# A Nanobody Against a STAS/SEC14 Domain-Containing Protein

A leucine at the start of a helix, just past a loop glycine, marks the centre of this site on a STAS/SEC14 domain-containing protein from Chloroflexota. The binder is a nanobody (VHH). Every structure and every effect on binding described here comes from a computer model's assessment of the interface, not from measurement.

Target sequence: MDRIRFEDYKGKKVLIEDFSQMRPGPEFLALIAAAQKMIASQPQKSVLAVLDATGASFNNEILAAMKDFTKANTPYVKAAAVTGINGLLQVALSSISKFSGRSFNAFPTREAALDWLVQQ

Starting nanobody: EVQLVESGGGLVQPGRSLTLSCAASGSPVSDNPMGWYRQAPGKQRELVAAIFRDEILYADSVKGRFTISRDNAKNSIYLQMNSLRPEDTALYYCARYDPDSEPTYYWGQGTQVTVSS

Co-folded model of the target and the binder:
Amino acid sequence: MDRIRFEDYKGKKVLIEDFSQMRPGPEFLALIAAAQKMIASQPQKSVLAVLDATGASFNNEILAAMKDFTKANTPYVKAAAVTGINGLLQVALSSISKFSGRSFNAFPTREAALDWLVQQ
Amino acid sequence: EVQLVESGGGLVQPGRSLTLSCAASGSPVSDNPMGWYRQAPGKQRELVAAIFRDEILYADSVKGRFTISRDNAKNSIYLQMNSLRPEDTALYYCARYDPDSEPTYYWGQGTQVTVSS
């Protein structure tokens, strides 16, 4: 299974952005670029996306790339959900949201995030 | 190794104030997200406030009453707790998130805050 993929979930097309267990480095940067490319191929305000950060490691380079990614994909995203964040990681993600000018919703599990997304 | 030492807890009456301090060693407080968690008896540990760069986040239950701050020169973070309520009674932990380390989270020993009439 590709980490960045569209799936049907309860009758809606959703984008899975599986960043789980990723560590800082070129592979993580390439995954962010792949997600950006796939989102940018979609109509404006059409993408329902979940980002799964479970067990992922974020250094300053990755956080900066995530800020740029979030800003670049904002015109295409209808709704975005995040899972796998912990308390202090929330402040890092708030920094990303402020930079991009959009809000995001954090959920305890991927399933909870997907359930919310399909109601948007 | 990163060590975090909390101080400033105590027993106070409702409506009073306390300031918690967390002195860090081993790494600058500015390099990573830092914050305060609390755990009341029989409850899960919950975020109270977090700070990283220009971003600050508060739990809804403490917004407008609590203020987190950072002093890079003293390598410390603080939690100013005003208008304390009995439901603020908990063991308060200083925490640091380091995404490049194992373990990813560093915790202090905790300082007890008890709000009781």

Residues are numbered sequentially along each chain, without an antibody numbering scheme. The central leucine is target L88, and binder P33, Y37, Y97 and Y105 gather around it. The nanobody's CDR2 loop lies along the target helix bearing V91, S95 and K98, while CDR3 meets the target loop from S57 to N59. Each trial alters the baseline, meaning the best nanobody so far, and its substitutions carry forward only where stated.

## The residues around target L88

Trial 1 combines A95→V, Y97→F and D100→W in CDR3, and is predicted to bind more weakly than the starting design. In the baseline, A95 grazes target L88, Y97 rests against target L88 and L89, and D100 lies on target N59. The variant cannot be placed reliably, so the contacts do not reveal which substitution is responsible.

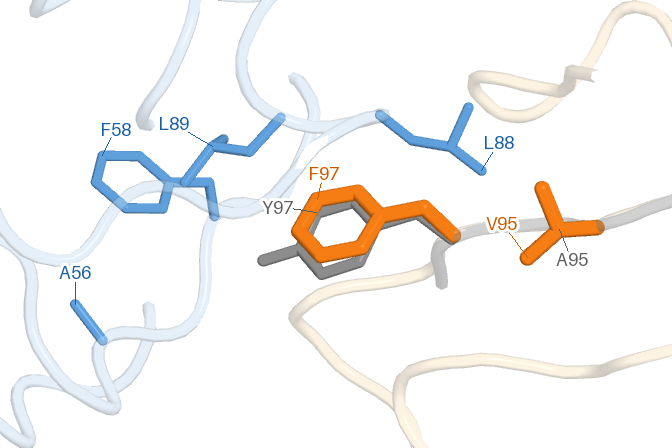
Y97→F and A95→V laid onto the earlier pose near target F58, L88 and L89, with old side chains gray, new ones orange and target residues blue. Only one of the repeated predictions is pictured each time, with dashes for its possible hydrogen bonds; the text counts only contacts that most of the models share.

Trial 2 makes G35→N in CDR1, L57→V in CDR2 and Y105→A in CDR3, and predicted affinity is much lower. Beforehand, G35 sits at the edge of target L88, Y105 presses against that leucine, and binder L57 meets target Q90. No dependable pose emerges. Crowding the leucine on one side while uncovering another is a possible cause.

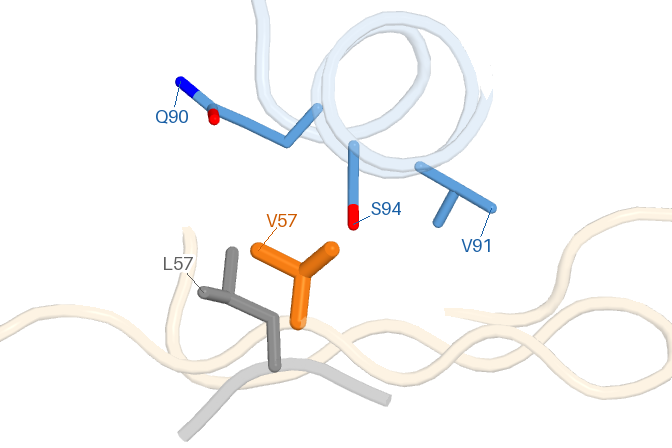
L57→V beside target Q90, V91 and S94.

## CDR2 against the target helix

Trial 3, F52→L in CDR2, is predicted to bind far more tightly and becomes the baseline. Phenylalanine spans target L63, V91 and A92, whereas leucine keeps only V91 and A92. Meanwhile, binder E55 gains a hydrogen bond to target S94, and framework Y37 reaches target G87. In this sequence context, the smaller hydrophobic side chain may let its neighbours settle closer.

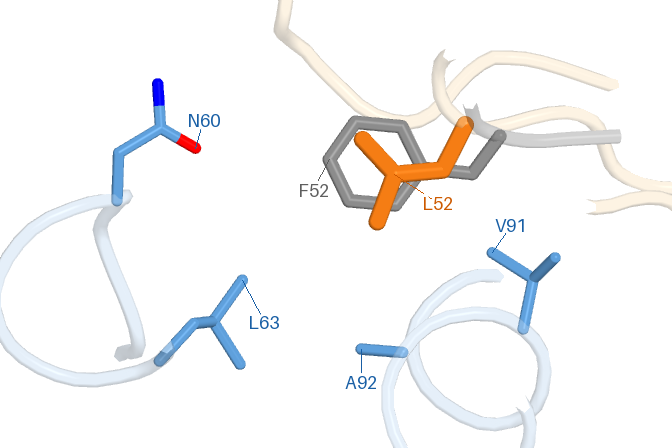
F52→L among target L63, V91 and A92.

## The CDR3 tyrosines and their surroundings

Trial 4 tests Y105→A alone, which is computed to be strongly unfavorable. Alanine still touches target L88, but the nanobody shifts. The hydrogen bond from binder Y37 moves from the backbone of target L88 to that of G87, and framework L47 slides from target G87 to V91. The large ring appears to help hold the binder in register.

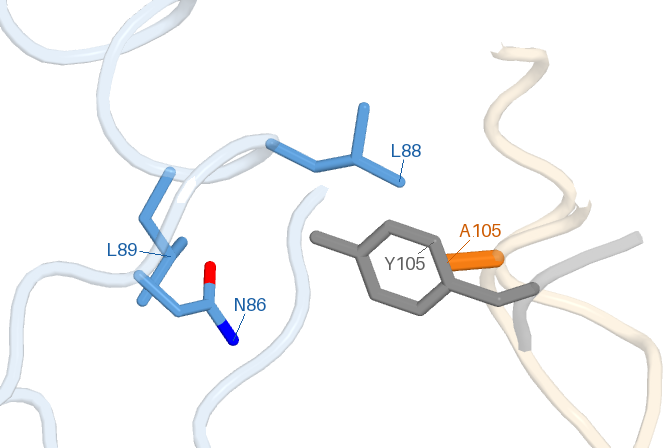
Y105→A near target N86, L88 and L89.

Trial 5, Y97→F, is predicted to be severely damaging. In the current baseline, Y97 lies against target L89 and forms a hydrogen bond with the backbone of target F58. Phenylalanine lacks only the hydroxyl, yet the variant has no trustworthy placement, which suggests that this polar group anchors CDR3.

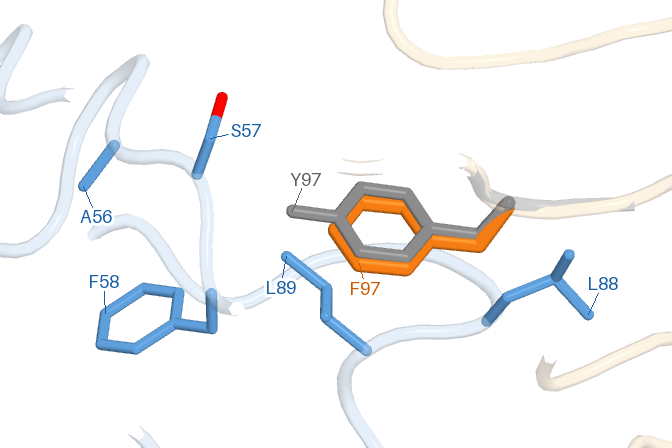
Y97→F laid onto the earlier pose beside target F58, L88 and L89.

In trial 6, L52→I, Y97→F and T104→V give a much lower predicted affinity. Baseline L52 covers target V91 and A92, and T104 only brushes target R23 and S57. The new pose is uncertain. Losing the Y97 hydroxyl could suffice as an explanation, so little is learned about the other substitutions.

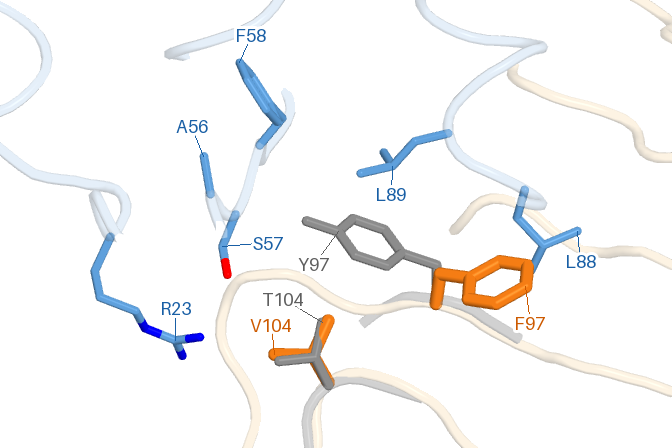
Y97→F and T104→V overlaid on the earlier pose near target R23, S57, F58 and L89.

Trial 7 brings together S101→G, E102→L and Y105→H, and is predicted to bind far more weakly. S101 and E102 scarcely reach target R23, leaving Y105, on target L88, as the substantial contact altered. A smaller, more polar ring may cover leucine poorly, but the variant lacks a reliable pose and the effects cannot be separated.

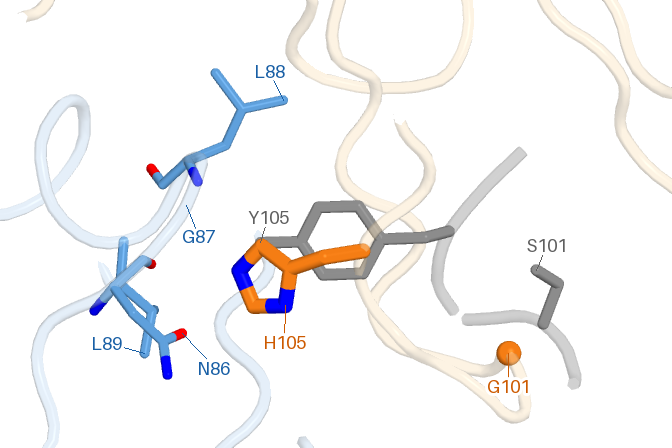
Y105→H and S101→G, with target N86, G87, L88 and L89.

Trial 8, S101→Q, is predicted to be tolerated, with essentially no change, and serine stays. Its marginal approach to target R23 gives way to a glutamine with no lasting contact, as expected of a position at the rim of the interface.

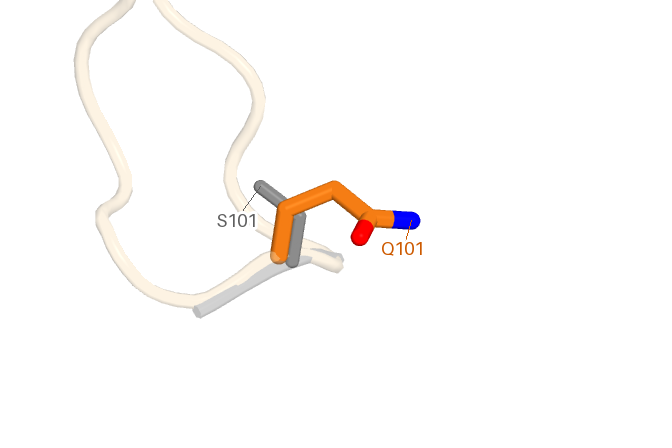
S101→Q, with no target residue near enough to be drawn.

With Y97→V in trial 9, predicted affinity is far lower, and no convincing complex forms. Valine is hydrophobic, but it has neither the length that brings tyrosine onto target L89 nor a hydroxyl for the backbone of target F58. Hydrophobicity alone seems insufficient here.

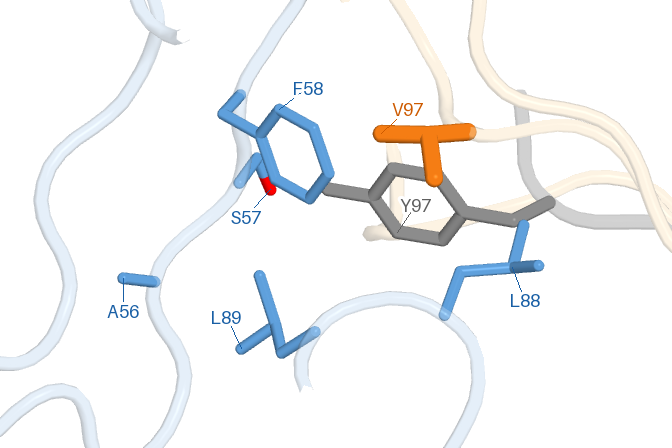
Y97→V near target F58, L88 and L89.

Trial 10 joins R53→S, Y97→F and Y105→T, a set computed to be highly unfavorable. The original side chains supply, respectively, a hydrogen bond to target N60, another to the backbone of target F58, and cover for target L88. The new contacts are unresolved, although Y97→F could again account for the loss by itself.

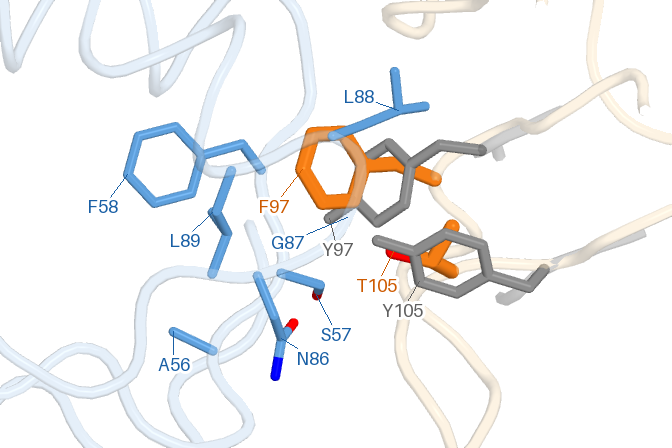
Y97→F and Y105→T around target F58, G87, L88 and L89.

## The edges of the interface

Trial 11, T104→G, leaves predicted affinity about the same and is not retained. Threonine skims target R23 and S57, while glycine makes no steady contact, and binder A50 loses touch with target L88. The threonine side chain apparently contributes little.

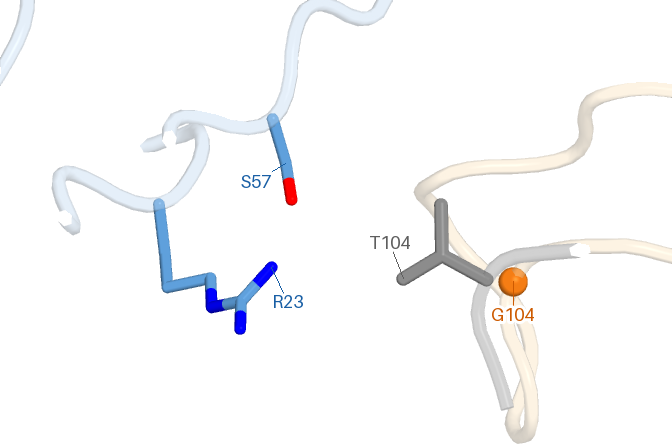
T104→G beside target R23 and S57.

In trial 12, L57→I in CDR2 is computed to be neutral, so leucine remains. Both isomers lie against target Q90 and V91, suggesting that this patch accepts either branching pattern in a hydrophobic side chain of that size.

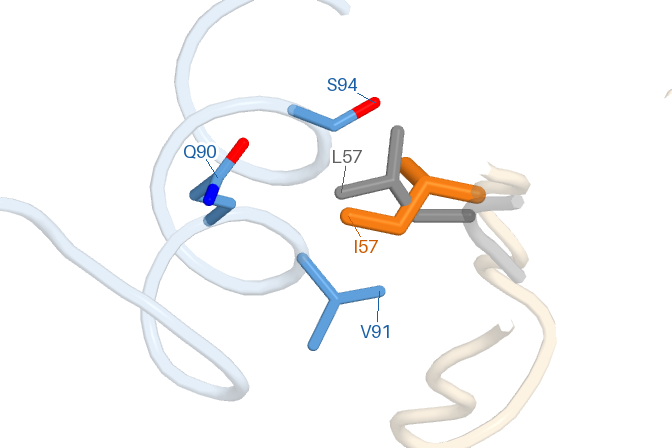
L57→I next to target Q90, V91 and S94.

## CDR3 along the target loop

Trial 13, P99→L, is predicted to be advantageous and enters the baseline. Proline rests on target S57, F58 and N59. Leucine sits against target N59 and N60, and its backbone forms a hydrogen bond with that of N60. Binder P103 also comes onto target P24, S57 and F58, while E55 leaves target V91. Proline restricts the main chain and has no amide hydrogen, so replacing it plausibly frees the loop to pair with the target backbone.

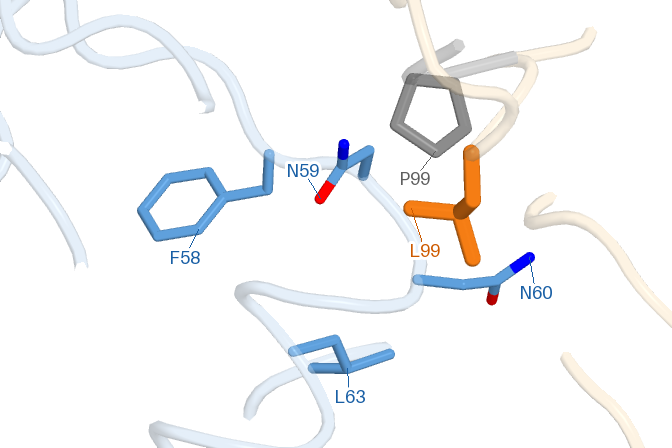
P99→L, with the old binder laid onto the new pose, beside target F58, N59, N60 and L63.

## CDR2 between target K67 and S95

Trial 14 makes L52→F, R53→E and E102→G; predicted affinity is higher, and all three carry forward. The restored phenylalanine adds target L63 and S95 to leucine's contacts with V91 and A92. R53 has no stable partner by this stage, whereas E53 forms a salt bridge with target K67 and a hydrogen bond to target S95. Position 102 makes no steady contact either way.

Charge complementarity is an attractive explanation, since the starting design puts positive R53 near positive target K67, but no trial isolates it. Because leucine outperforms phenylalanine in trial 3, the preference at position 52 may depend on its neighbours.

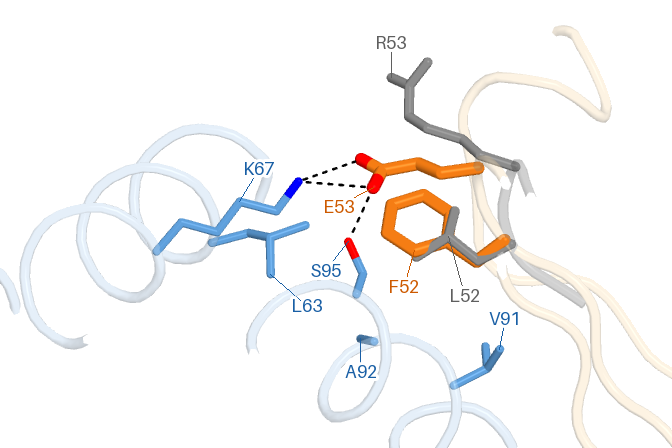
L52→F and R53→E among target L63, K67, V91 and S95.

Trial 15, F52→I, is predicted to bind much more weakly. Isoleucine keeps target V91 but gives up L63, A92 and S95, and binder Y97 loses target L88 as P33 gains it. A side chain that branches next to the backbone probably cannot fill the space that the ring spans.

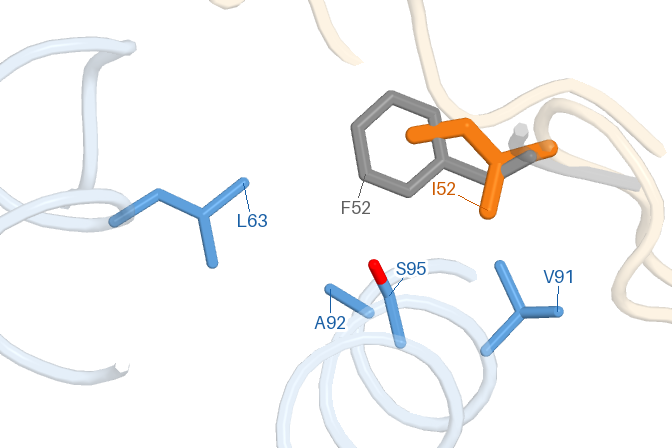
F52→I facing target L63, V91, A92 and S95.

Trial 16 combines F52→Y, Y97→E and Y105→F, and is computed to be very unfavorable. Y52 preserves the contacts of phenylalanine. E97 still touches target L88 and L89 but loses the hydrogen bond to the target F58 backbone, and F105 no longer holds target L88. These losses point toward the CDR3 substitutions, without showing that Y52 is harmless.

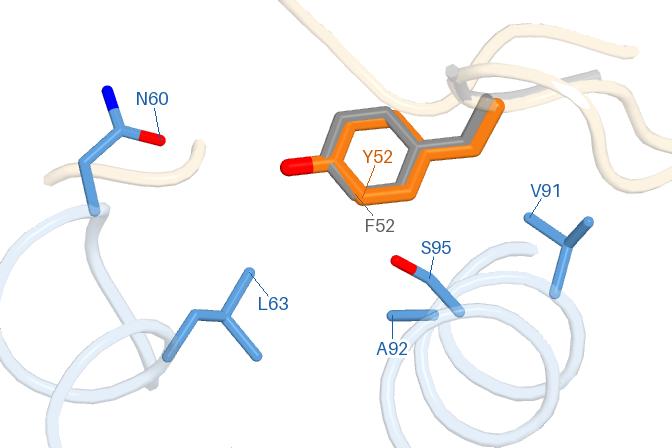
F52→Y amid target N60, L63, V91 and S95.

In trial 17, F52→L, E55→L and Y97→I are predicted to be heavily damaging. L52 retains only target V91. L55 stays against target S94 and S95 but loses glutamate's hydrogen bond to S94 and its contact with target K98. I97 keeps target L88 while releasing L89 and the F58 backbone. Binder E53 also parts from target K67 and S95, so the interface seems to loosen broadly, with no single cause identifiable.

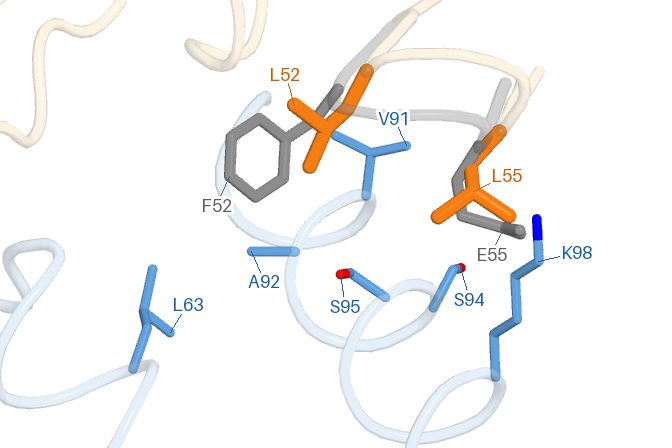
E55→L and F52→L along target V91, S94, S95 and K98.

## The backbone of target F58

Trial 18 introduces D100→N, S101→K and P103→G, and is predicted to bind more tightly, making it the baseline. N100 keeps aspartate's hydrogen bond to target N60, and position 101 remains without a steady partner. G103 trades proline's packing against target P24 and S57 for a main-chain hydrogen bond with target F58, while binder Y105 gains a hydrogen bond to the backbone of target L88. Glycine's flexibility and amide hydrogen may permit the closer pairing, though the gain belongs to the set as a whole.

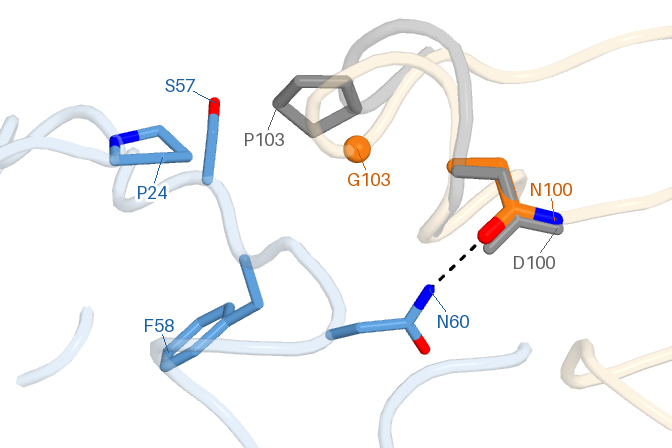
P103→G and D100→N beside target P24, S57, F58 and N60.

Trial 19, Y97→E, gives a far lower predicted affinity. Tyrosine touches target F58, L88 and L89 and bonds to the F58 backbone, whereas glutamate touches L88 and bonds to the L89 backbone instead. The main-chain bonds from binder L99 to target N60 and from G103 to target F58 also vanish, suggesting that Y97 organizes the surrounding loop.

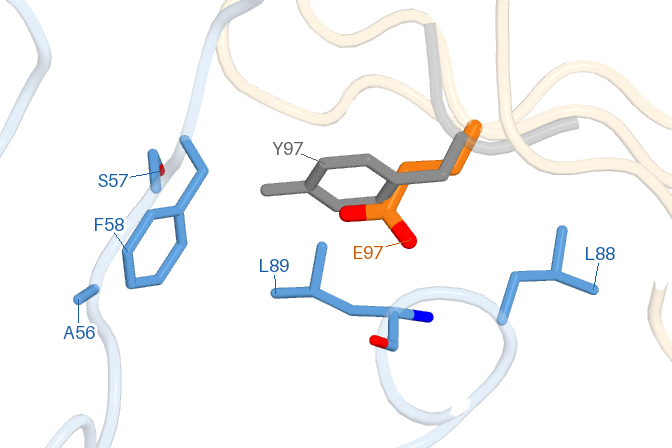
Y97→E near target S57, F58, L88 and L89.

## The interface as a whole

The best design is that of trial 18, which has a confidently modelled interface and is predicted to bind far more tightly than the start. It carries R53→E, P99→L, D100→N, S101→K, E102→G and P103→G, with position 52 back at phenylalanine.

Final nanobody: EVQLVESGGGLVQPGRSLTLSCAASGSPVSDNPMGWYRQAPGKQRELVAAIFEDEILYADSVKGRFTISRDNAKNSIYLQMNSLRPEDTALYYCARYDLNKGGTYYWGQGTQVTVSS

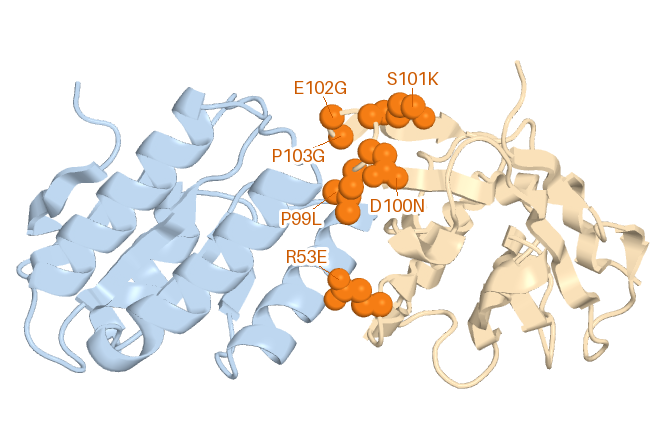
The final complex, with the target pale blue, the binder pale orange and side chains that differ from the start as orange spheres.

The predictions favor a binder that encloses target L88 and pairs with the nearby target backbone. Tyrosine at 97 supplies both a ring for target L88 and L89 and a hydroxyl for the F58 backbone, while tyrosines at 37 and 105 cover L88 and bond to its main chain. Along CDR3, leucine is favored over proline at 99, and glycine at 103 belongs to a favorable combination.

In CDR2, the favored arrangement has a hydrophobic residue at 52, phenylalanine or leucine according to context, over target V91 and A92. Acidic side chains at 53, 54 and 55 face target K67 and K98. Binder positions 57, 101 and 104 tolerate the single substitutions tried. The predictions argue against isoleucine at 52, against stripping the ring from 105 and, most consistently, against replacing Y97, even with phenylalanine.